# A nanobody against a PilZ domain-containing protein

The target was a PilZ domain-containing protein from Gammaproteobacteria.

Target sequence: MLDYAEKRDFVRMEMDCPARFRISGQPQLATGIVRNLSSSGLLLEFDQELATGTELALEILPGKSITPPFAAILSVIRSSPMEHANFSIACAIERILGEKDTGPDFP

Starting nanobody, numbered sequentially along its chain: QVQLVESGGGLVQAGGSLRLSCAASGSDFRIIVMGWYRQAPGKQRELVAAITSYGSTSYGDFVKGRFTISRGNAKNTVYLQMNSLSVEDTAVYYCAALAVLPDETLKDYWGQGTQVTVSS

The two are predicted to dock like this:
């Protein structure tokens, strides 16, 4: 079992943030919920299992805020089943994206 | 570099209220989420409340509506309003934050902690 972000003693900040993402090689935009975030990774709740190593481009949606969204390139570490046919998907953060890296069609 | 400075802890009688504050200072950073954790002697650190830069909030189950996290008018400041305190709330309360730095890294930061003691 790979030790995910917890083995590095990072503290994960719990959250409940809608996110949009695109799975590498797939044209459709997907949505999910980011359940926690640390300096090295995040947990994404989604209704499909994703294979280890899958690359995602993800942005956390701004609610009422006009602050720039958090955007990153992620890789899937593992998917674990959870209630209601959803999956808890542990992701490593490969790269944080800035405004210069994201256009209006991002992810 | 980011520094988190907490204030507002202290001694309070059961049933009372306290308001904690935390301000993040430093240069060229962007907060993604700020919040509070607590740790009582012999227990693991646990989430009390968190608020994202997007306005979402999250609370530990034990809060049961007694605490409210909010963003201050000052940039990168959060408050924790704690009402109906009981002796079980006695702990060191730590401010924590995740921030994006100019080199595009995401880092977590912690304050020194502020003691909250609830007497019966």
């Amino acid at each position: 079992m790979l030790d995910y972000a917890e083995k590095r003693d990072f503290v994960r900040m719990e959250m409940d943030c809608p996110a949009r993402f695109r799975i590498s090689g797939q044209p459709q935009l997907a949505t999910g919920i980011v359940r926690n975030l640390s300096s090295s990774g995040l947990l994404l709740e989604f209704d499909q299992e994703l294979a280890t190593g899958t690359e995602l481009a993800l942005e956390i949606l701004p609610g009422k805020s006009i602050t720039p969204p958090f955007a990153a390139i992620l890789s899937v570490i593992r998917s674990s089943p959870m209630e209601h046919a959803n999956f808890s998907i542990a992701c490593a953060i490969e790269r944080i994206l800035g405004e210069k890296d994201t256009g209006p069609d991002f992810p | 570099q980011v520094q988190l400075v907490e204030s507002g802890g202290g001694l309070v009688q059961a049933g009372g209220s306290l308001r904690l504050s935390c301000a993040a200072s430093g240069s060229d950073f962007r907060i993604i989420v700020m919040g509070w954790y607590r740790q009582a002697p012999g227990k693991q650190r646990e989430l009390v409340a968190a608020i994202t830069s997007y306005g979402s909030t999250s609370y530990g189950d034990f809060v049961k509506g007694r605490f409210t996290i909010s963003r201050g008018n000052a940039k990168n400041t959060v408050y924790l309003q704690m009402n109906s305190l009981s002796v079980e709330d006695t702990a060191v309360y730590y401010c924590a934050a995740l921030a994006v730095l100019p080199d595009e890294t995401l880092k977590d930061y912690w304050g020194q902690g502020t003691q909250v003691t609830v007497s019966s």

All structures and binding outcomes here were computed predictions, with no experiment behind them.

## CDR2 and its neighboring loops

With T52N/E104Y, predicted binding dropped sharply. In the starting binder, Thr52 of CDR2 lay against target Met15 and Cys17, while Glu104 of CDR3 formed a salt bridge with target Lys100 near the target's like-charged Asp101. The edited binder could not be placed reliably, and neither edit could be blamed alone. The starting design remained the running best.

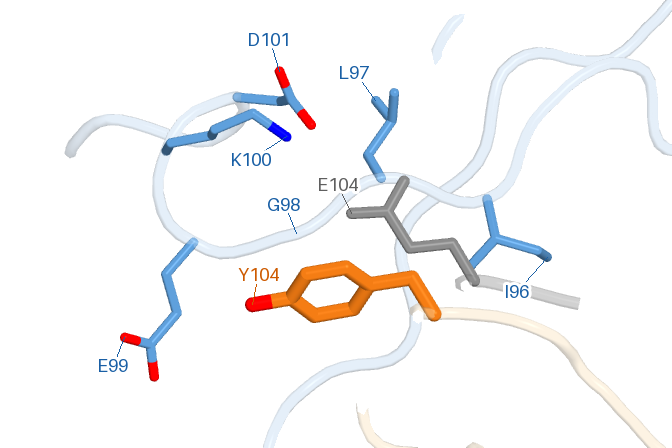
E104Y near target Lys100 and Asp101, with the old side chain gray, the new one orange and target residues blue. Dashes in these pictures mark polar contacts in a single prediction; some don't hold up in repeat predictions, and the text doesn't count them.

Against the running best, Y54L was predicted to give a poorer binder. Tyr54, in the binder's CDR2, had touched target Ile60, Pro62 and Pro69 and hydrogen-bonded to the backbone of target Phe70. Leucine yielded no dependable pose, suggesting that a branched aliphatic side chain could not stand in for the ring.

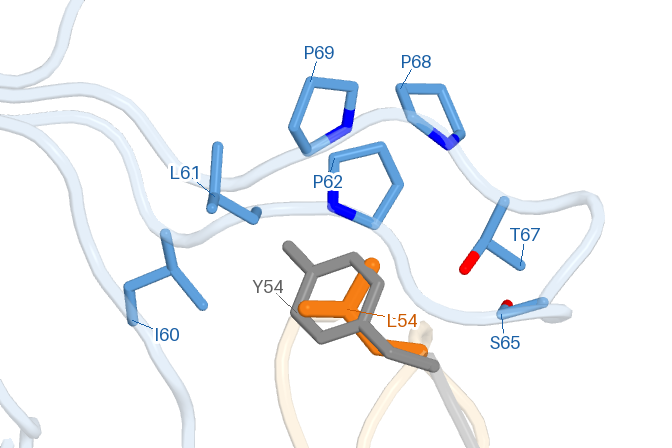
Y54L beside target Ile60, Pro62 and Pro69.

The effect of V33I on predicted binding was neutral. In CDR1, isoleucine kept valine's contacts with target Met13 and Met15, and the larger side chain also reached target Leu37. Nearby, binder Ala50 gained target Met13, while binder Leu98 traded that residue for target Ser39. The edit was not kept.

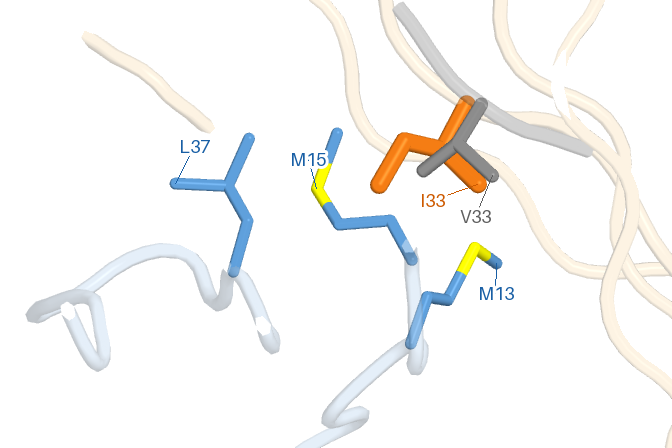
V33I among target Met13, Met15 and Leu37.

Y54G gave a binder expected to be looser than the running best. No trustworthy pose emerged. Glycine removed the ring that had met target Ile60, Pro62 and Pro69, and may also have made CDR2 more flexible.

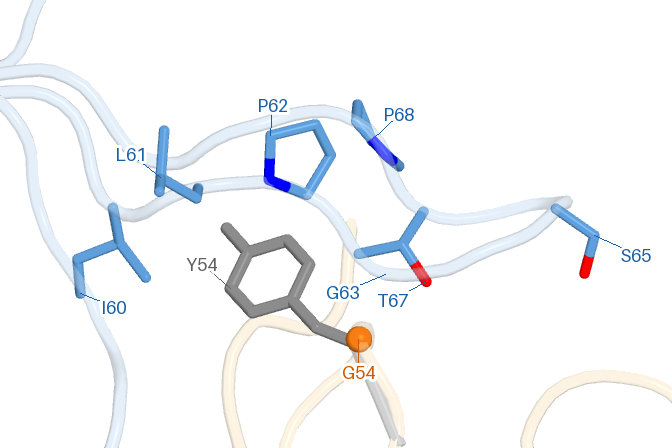
Y54G near target Ile60, Pro62 and Thr67.

With Y54F, predicted binding rose. The pose shifted, and the hydrogen bond to the target's Phe70 backbone disappeared. The ring now nestled among target Met15, Cys17, Leu37, Ile60, Pro62 and Phe70, and the backbones of binder Phe54 and target Gly63 formed a hydrogen bond. A hydroxyl is costly to bury, so removing it probably let the ring settle into this nonpolar pocket. Binder Ala50, Thr52 and Ser58 also gained contact with target Met13, while binder Tyr37 and Leu98 lost it. This design became the running best.

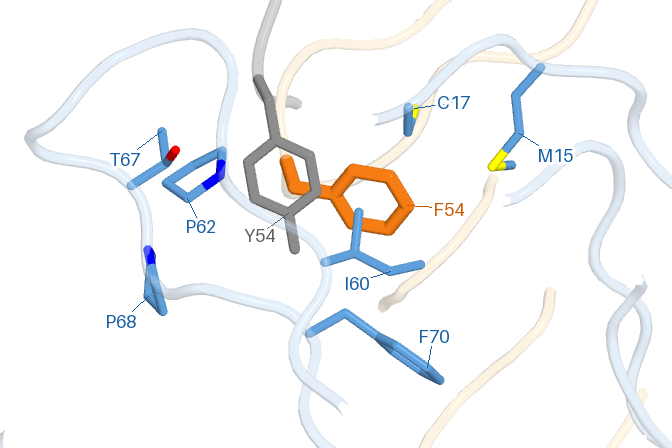
Y54F among target Met15, Cys17, Ile60, Pro62 and Phe70.

Against the new running best, S56M was predicted to leave binding unchanged. Serine at this CDR2 position had only grazed target Met13 and Cys17. Methionine made fuller contact with Cys17, apparently to little benefit, and was not carried forward.

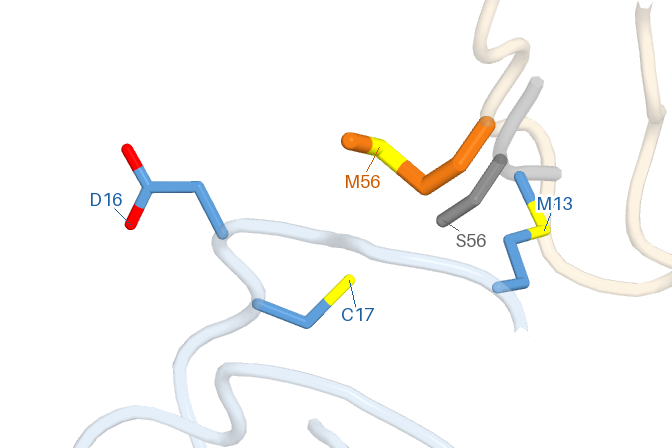
S56M beside target Met13, Asp16 and Cys17.

## Around the target's N-terminal segment

The effect of V33I on modelled binding, now with binder Phe54 present, was again neutral. Valine had touched only target Met13, whereas isoleucine also reached target Val11 and Leu37. However, binder Asp108 lost its hydrogen bond to target Ser39, which may have offset the added nonpolar contact. The running best kept valine.

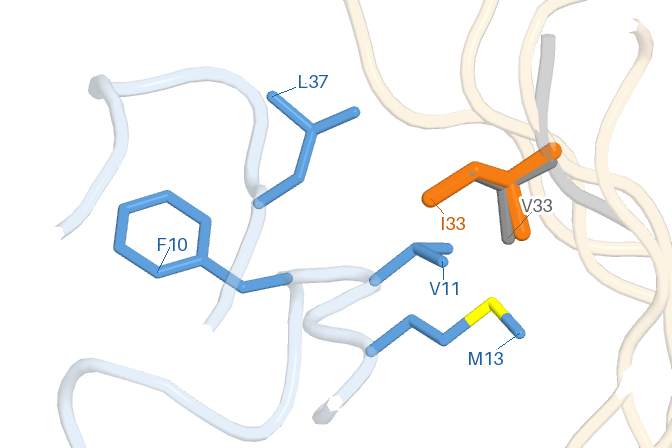
V33I near target Val11, Met13 and Leu37.

T52F/D108N produced a binder predicted to be looser than the running best. Binder Phe52 kept threonine's contact with target Met13 and added Met15, but binder Ser58 lost its contact with that same Met13. In CDR3, Asn108 stayed against target Phe10 and exchanged aspartate's hydrogen bond to target Ser39 for one to the backbone of target Asp9. Either edit could have caused the decline.

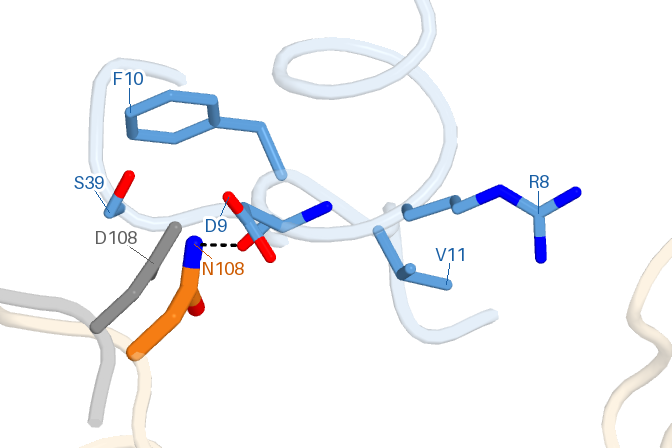
D108N beside target Asp9, Phe10 and Ser39.

With V33I/S58D, computed binding rose. Binder Ile33 again spanned target Val11, Met13 and Leu37, and binder Asp108 gained contact with Val11 too. In CDR2, Asp58 retained serine's contact with target Met13 but lacked its hydrogen bond to the backbone of target Glu14. Because V33I alone had been neutral, the gain appeared to need Asp58, by itself or together with Ile33, although its contacts did not show why. Both edits entered the running best.

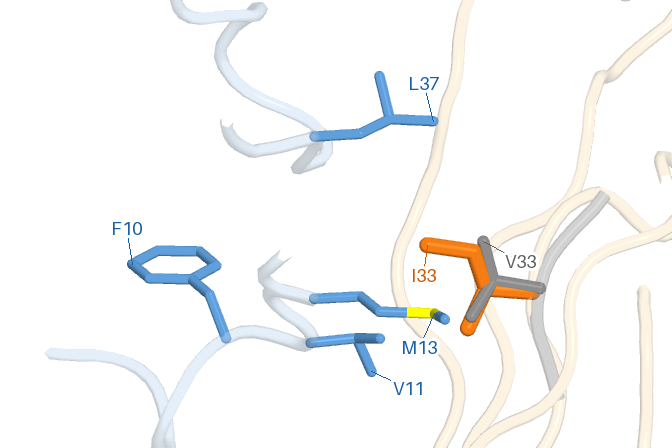
V33I with target Phe10, Val11, Met13 and Leu37.

## CDR2 and CDR3 across the binding site

Against this running best, G55E was predicted to give an equivalent binder. Glycine in CDR2 had brushed target Thr67, and glutamate merely skimmed target Lys64. The opposite charges formed no salt bridge, and the edit was dropped.

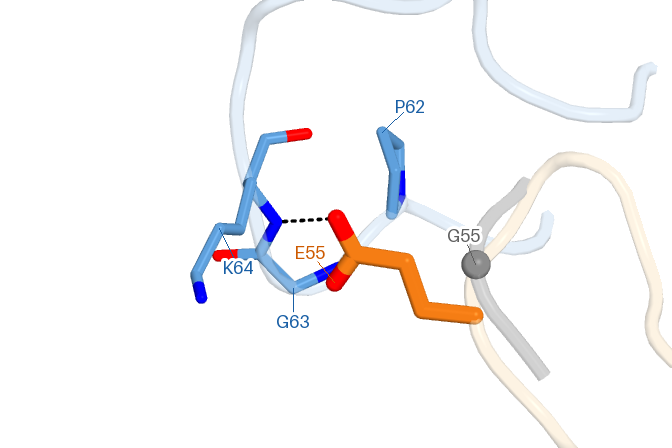
G55E near target Pro62, Gly63 and Lys64.

The effect of E104I on predicted binding was detrimental. In the current pose, binder Glu104 had formed a salt bridge with target Arg95 and a backbone-to-backbone hydrogen bond with target Ile96, while still lying near target Asp101. Isoleucine simply rested against Arg95. Losing both polar links seemingly outweighed any relief from charge repulsion.

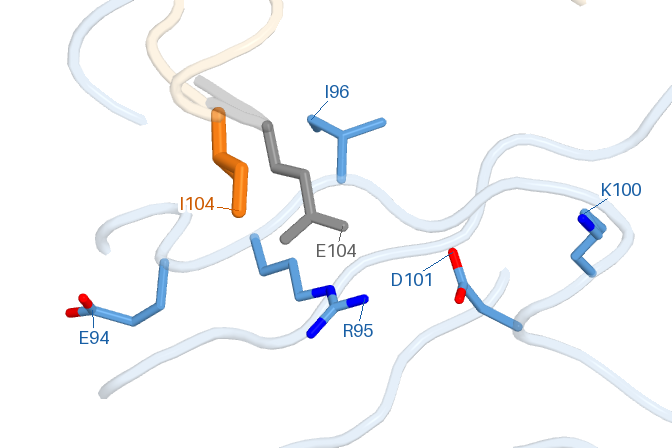
E104I beside target Arg95, Ile96 and Asp101.

I33V/D108S gave a binder expected to be far looser than the running best. Binder Val33 gave up target Val11 and Leu37, keeping only Met13. Binder Asp108 had touched target Phe10 and Val11 and hydrogen-bonded to the target's Val11 backbone and Ser39, whereas the shorter serine hardly reached those last two residues. Both positions lost contacts, so their shares of the damage could not be separated.

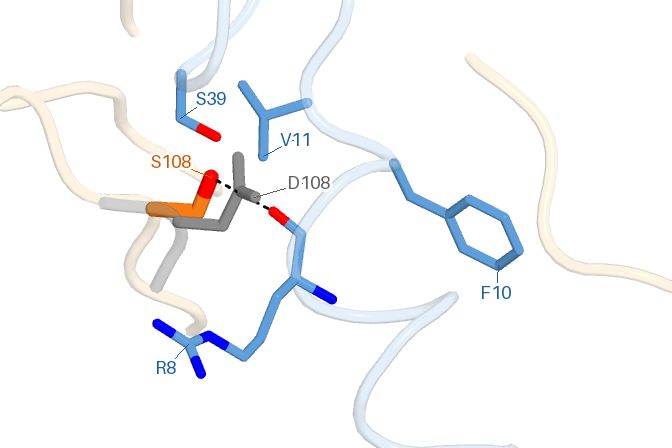
D108S near target Phe10, Val11 and Ser39.

With F54G, predicted binding fell steeply. The binder's ring had occupied the pocket formed by target Met15, Cys17, Leu37, Ile60 and Phe70. Glycine made only glancing contact with the target stretch from Lys64 to Thr67. Binder Arg30, Ile32 and Thr52 found new partners in target Pro68, Ile66 and Ser65, respectively, but these evidently could not make up for the vacated pocket.

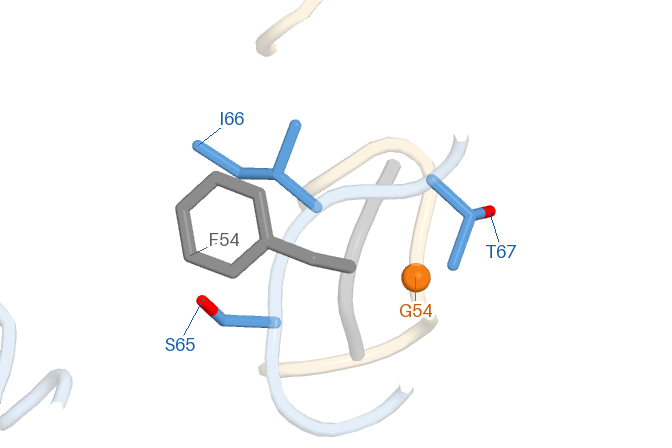
F54G near target Ser65, Ile66 and Thr67, with the old binder laid onto the new pose.

Against the running best, T52L/F54Y was predicted to make a much poorer binder. Binder Leu52 touched target Met13, as threonine had. Binder Tyr54 lost phenylalanine's pocket contacts and lay against target Pro62 and Pro69, while binder Ile32 parted from target Phe70. This fitted the idea that the pocket disfavored a hydroxyl, though a cost from Leu52 could not be excluded.

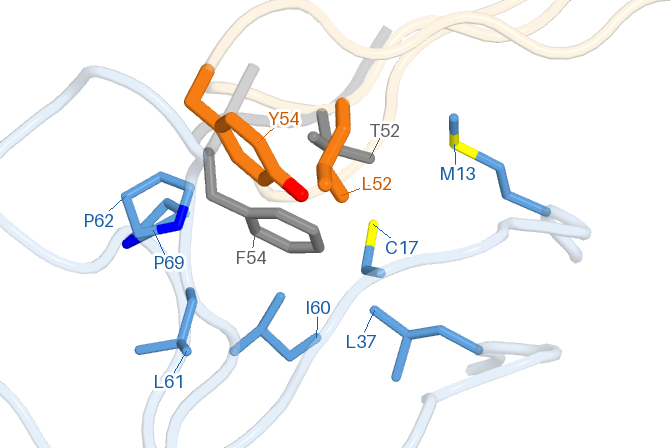
T52L/F54Y among target Met13, Cys17, Ile60, Pro62 and Pro69.

## CDR3 and the adjoining interface

The effect of D108M on computed binding was strongly detrimental. Methionine kept contact with target Val11 but lost target Phe10 and aspartate's hydrogen bonds to the target's Val11 backbone and Ser39. In the binder's framework, Tyr37 lost its hydrogen bond to the backbone of target Arg12, and Trp110 lost target Asp9. A compact polar side chain here probably helped hold this whole target segment in place.

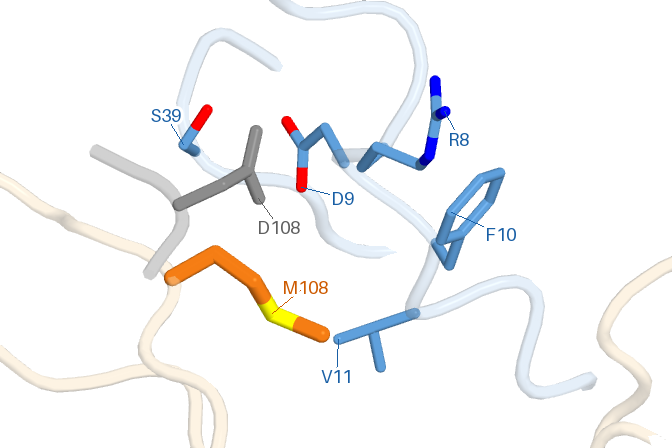
D108M beside target Asp9, Phe10, Val11 and Ser39.

L98Y yielded a binder predicted to be far looser than the running best. Leucine in CDR3 had fitted against target Val11, Ser38 and Ser39. Tyrosine kept only Ser39 of these, while touching target Phe10 and hydrogen-bonding to its backbone. Around it, binder Ile33, Tyr37 and Asp108 lost their links to target Val11, Arg12 and Phe10, respectively. The bulkier ring seemed to gain its contacts at its neighbors' expense.

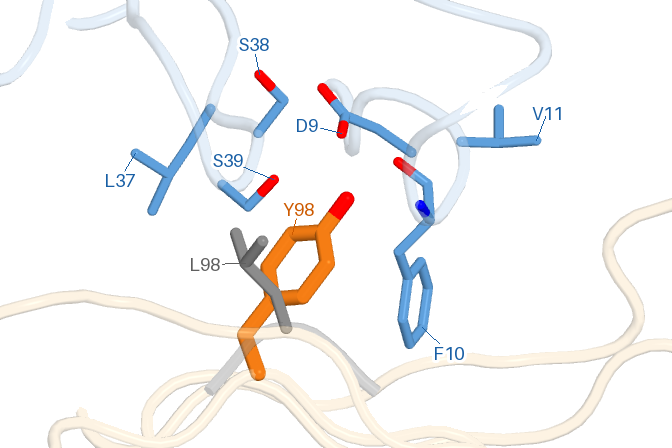
L98Y among target Phe10, Val11, Ser38 and Ser39.

With E104Q, predicted binding rose. Glutamine gave up the salt bridge but still lay against target Arg95, and it hydrogen-bonded to both that residue and target Asp101. It also preserved the backbone pairing with target Ile96 and made a further hydrogen bond to that backbone. An amide resembles a carboxylate in size but is neutral and can donate hydrogen bonds, so it plausibly turned repulsion from Asp101 into attraction. This design became the running best.

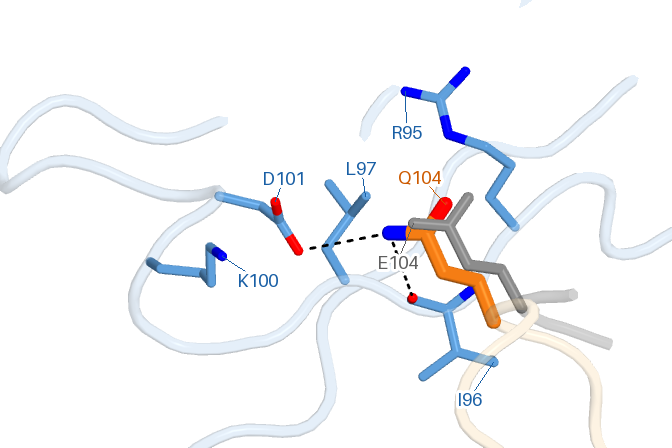
E104Q beside target Arg95, Ile96 and Asp101.

Against that running best, F54Y/L98P was predicted to leave a much poorer binder. Binder Phe54 had contacted target Met15, Cys17, Ile60, Pro62 and Phe70, and binder Leu98 had met target Ser38 and Ser39. No reliable placement was found after the edits. The added hydroxyl, proline's constraint on the CDR3 backbone, or both could have been responsible.

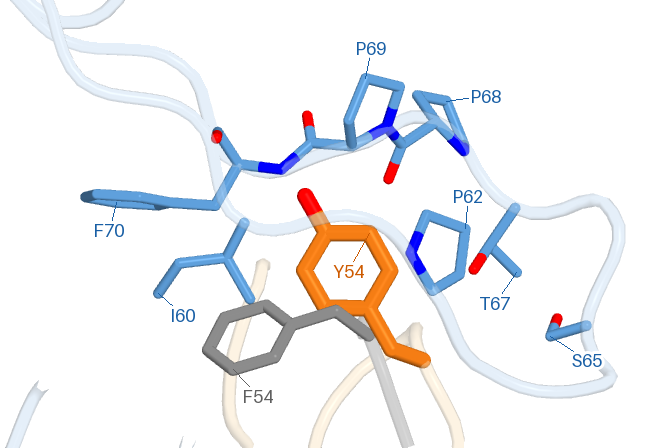
F54Y near target Ile60, Pro62 and Phe70, with the variant laid onto the earlier design's pose.

## The interface as a whole

The best design overall carried V33I/Y54F/S58D/E104Q. Its interface was modelled with confidence, and it was predicted to bind far better than the starting nanobody.

Final sequence: QVQLVESGGGLVQAGGSLRLSCAASGSDFRIIIMGWYRQAPGKQRELVAAITSFGSTDYGDFVKGRFTISRGNAKNTVYLQMNSLSVEDTAVYYCAALAVLPDQTLKDYWGQGTQVTVSS

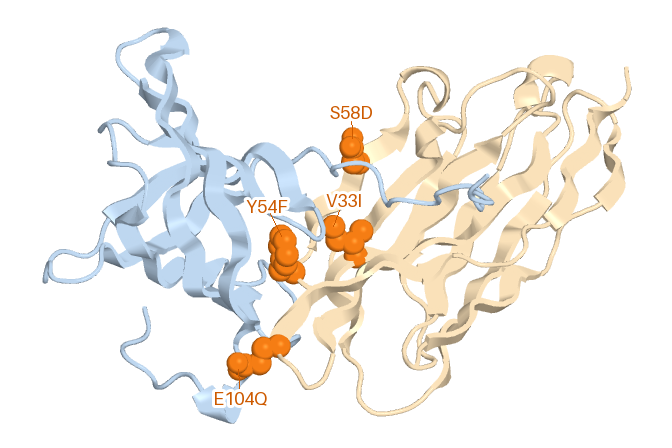
The final complex, with the target pale blue, the binder pale orange and the side chains that differ from the start as orange spheres.

The predictions favored phenylalanine at binder position 54, seated in the nonpolar pocket around target Met15, Cys17, Ile60 and Phe70. At binder position 104 they favored glutamine, a neutral hydrogen-bonding partner for target Arg95, Ile96 and Asp101. Binder Ile33 and Asp58 were favored as a pair around target Met13, while binder Leu98 and Asp108 were best retained against target Ser38, Ser39 and the segment around Phe10.

The predictions disfavored tyrosine, leucine or glycine at binder position 54, tyrosine at 98, and the nonpolar replacements tried at 104 and 108. Every design that replaced binder Thr52 also fared worse, though always alongside another edit. The longer side chains tried at binder positions 55 and 56 brought no predicted gain.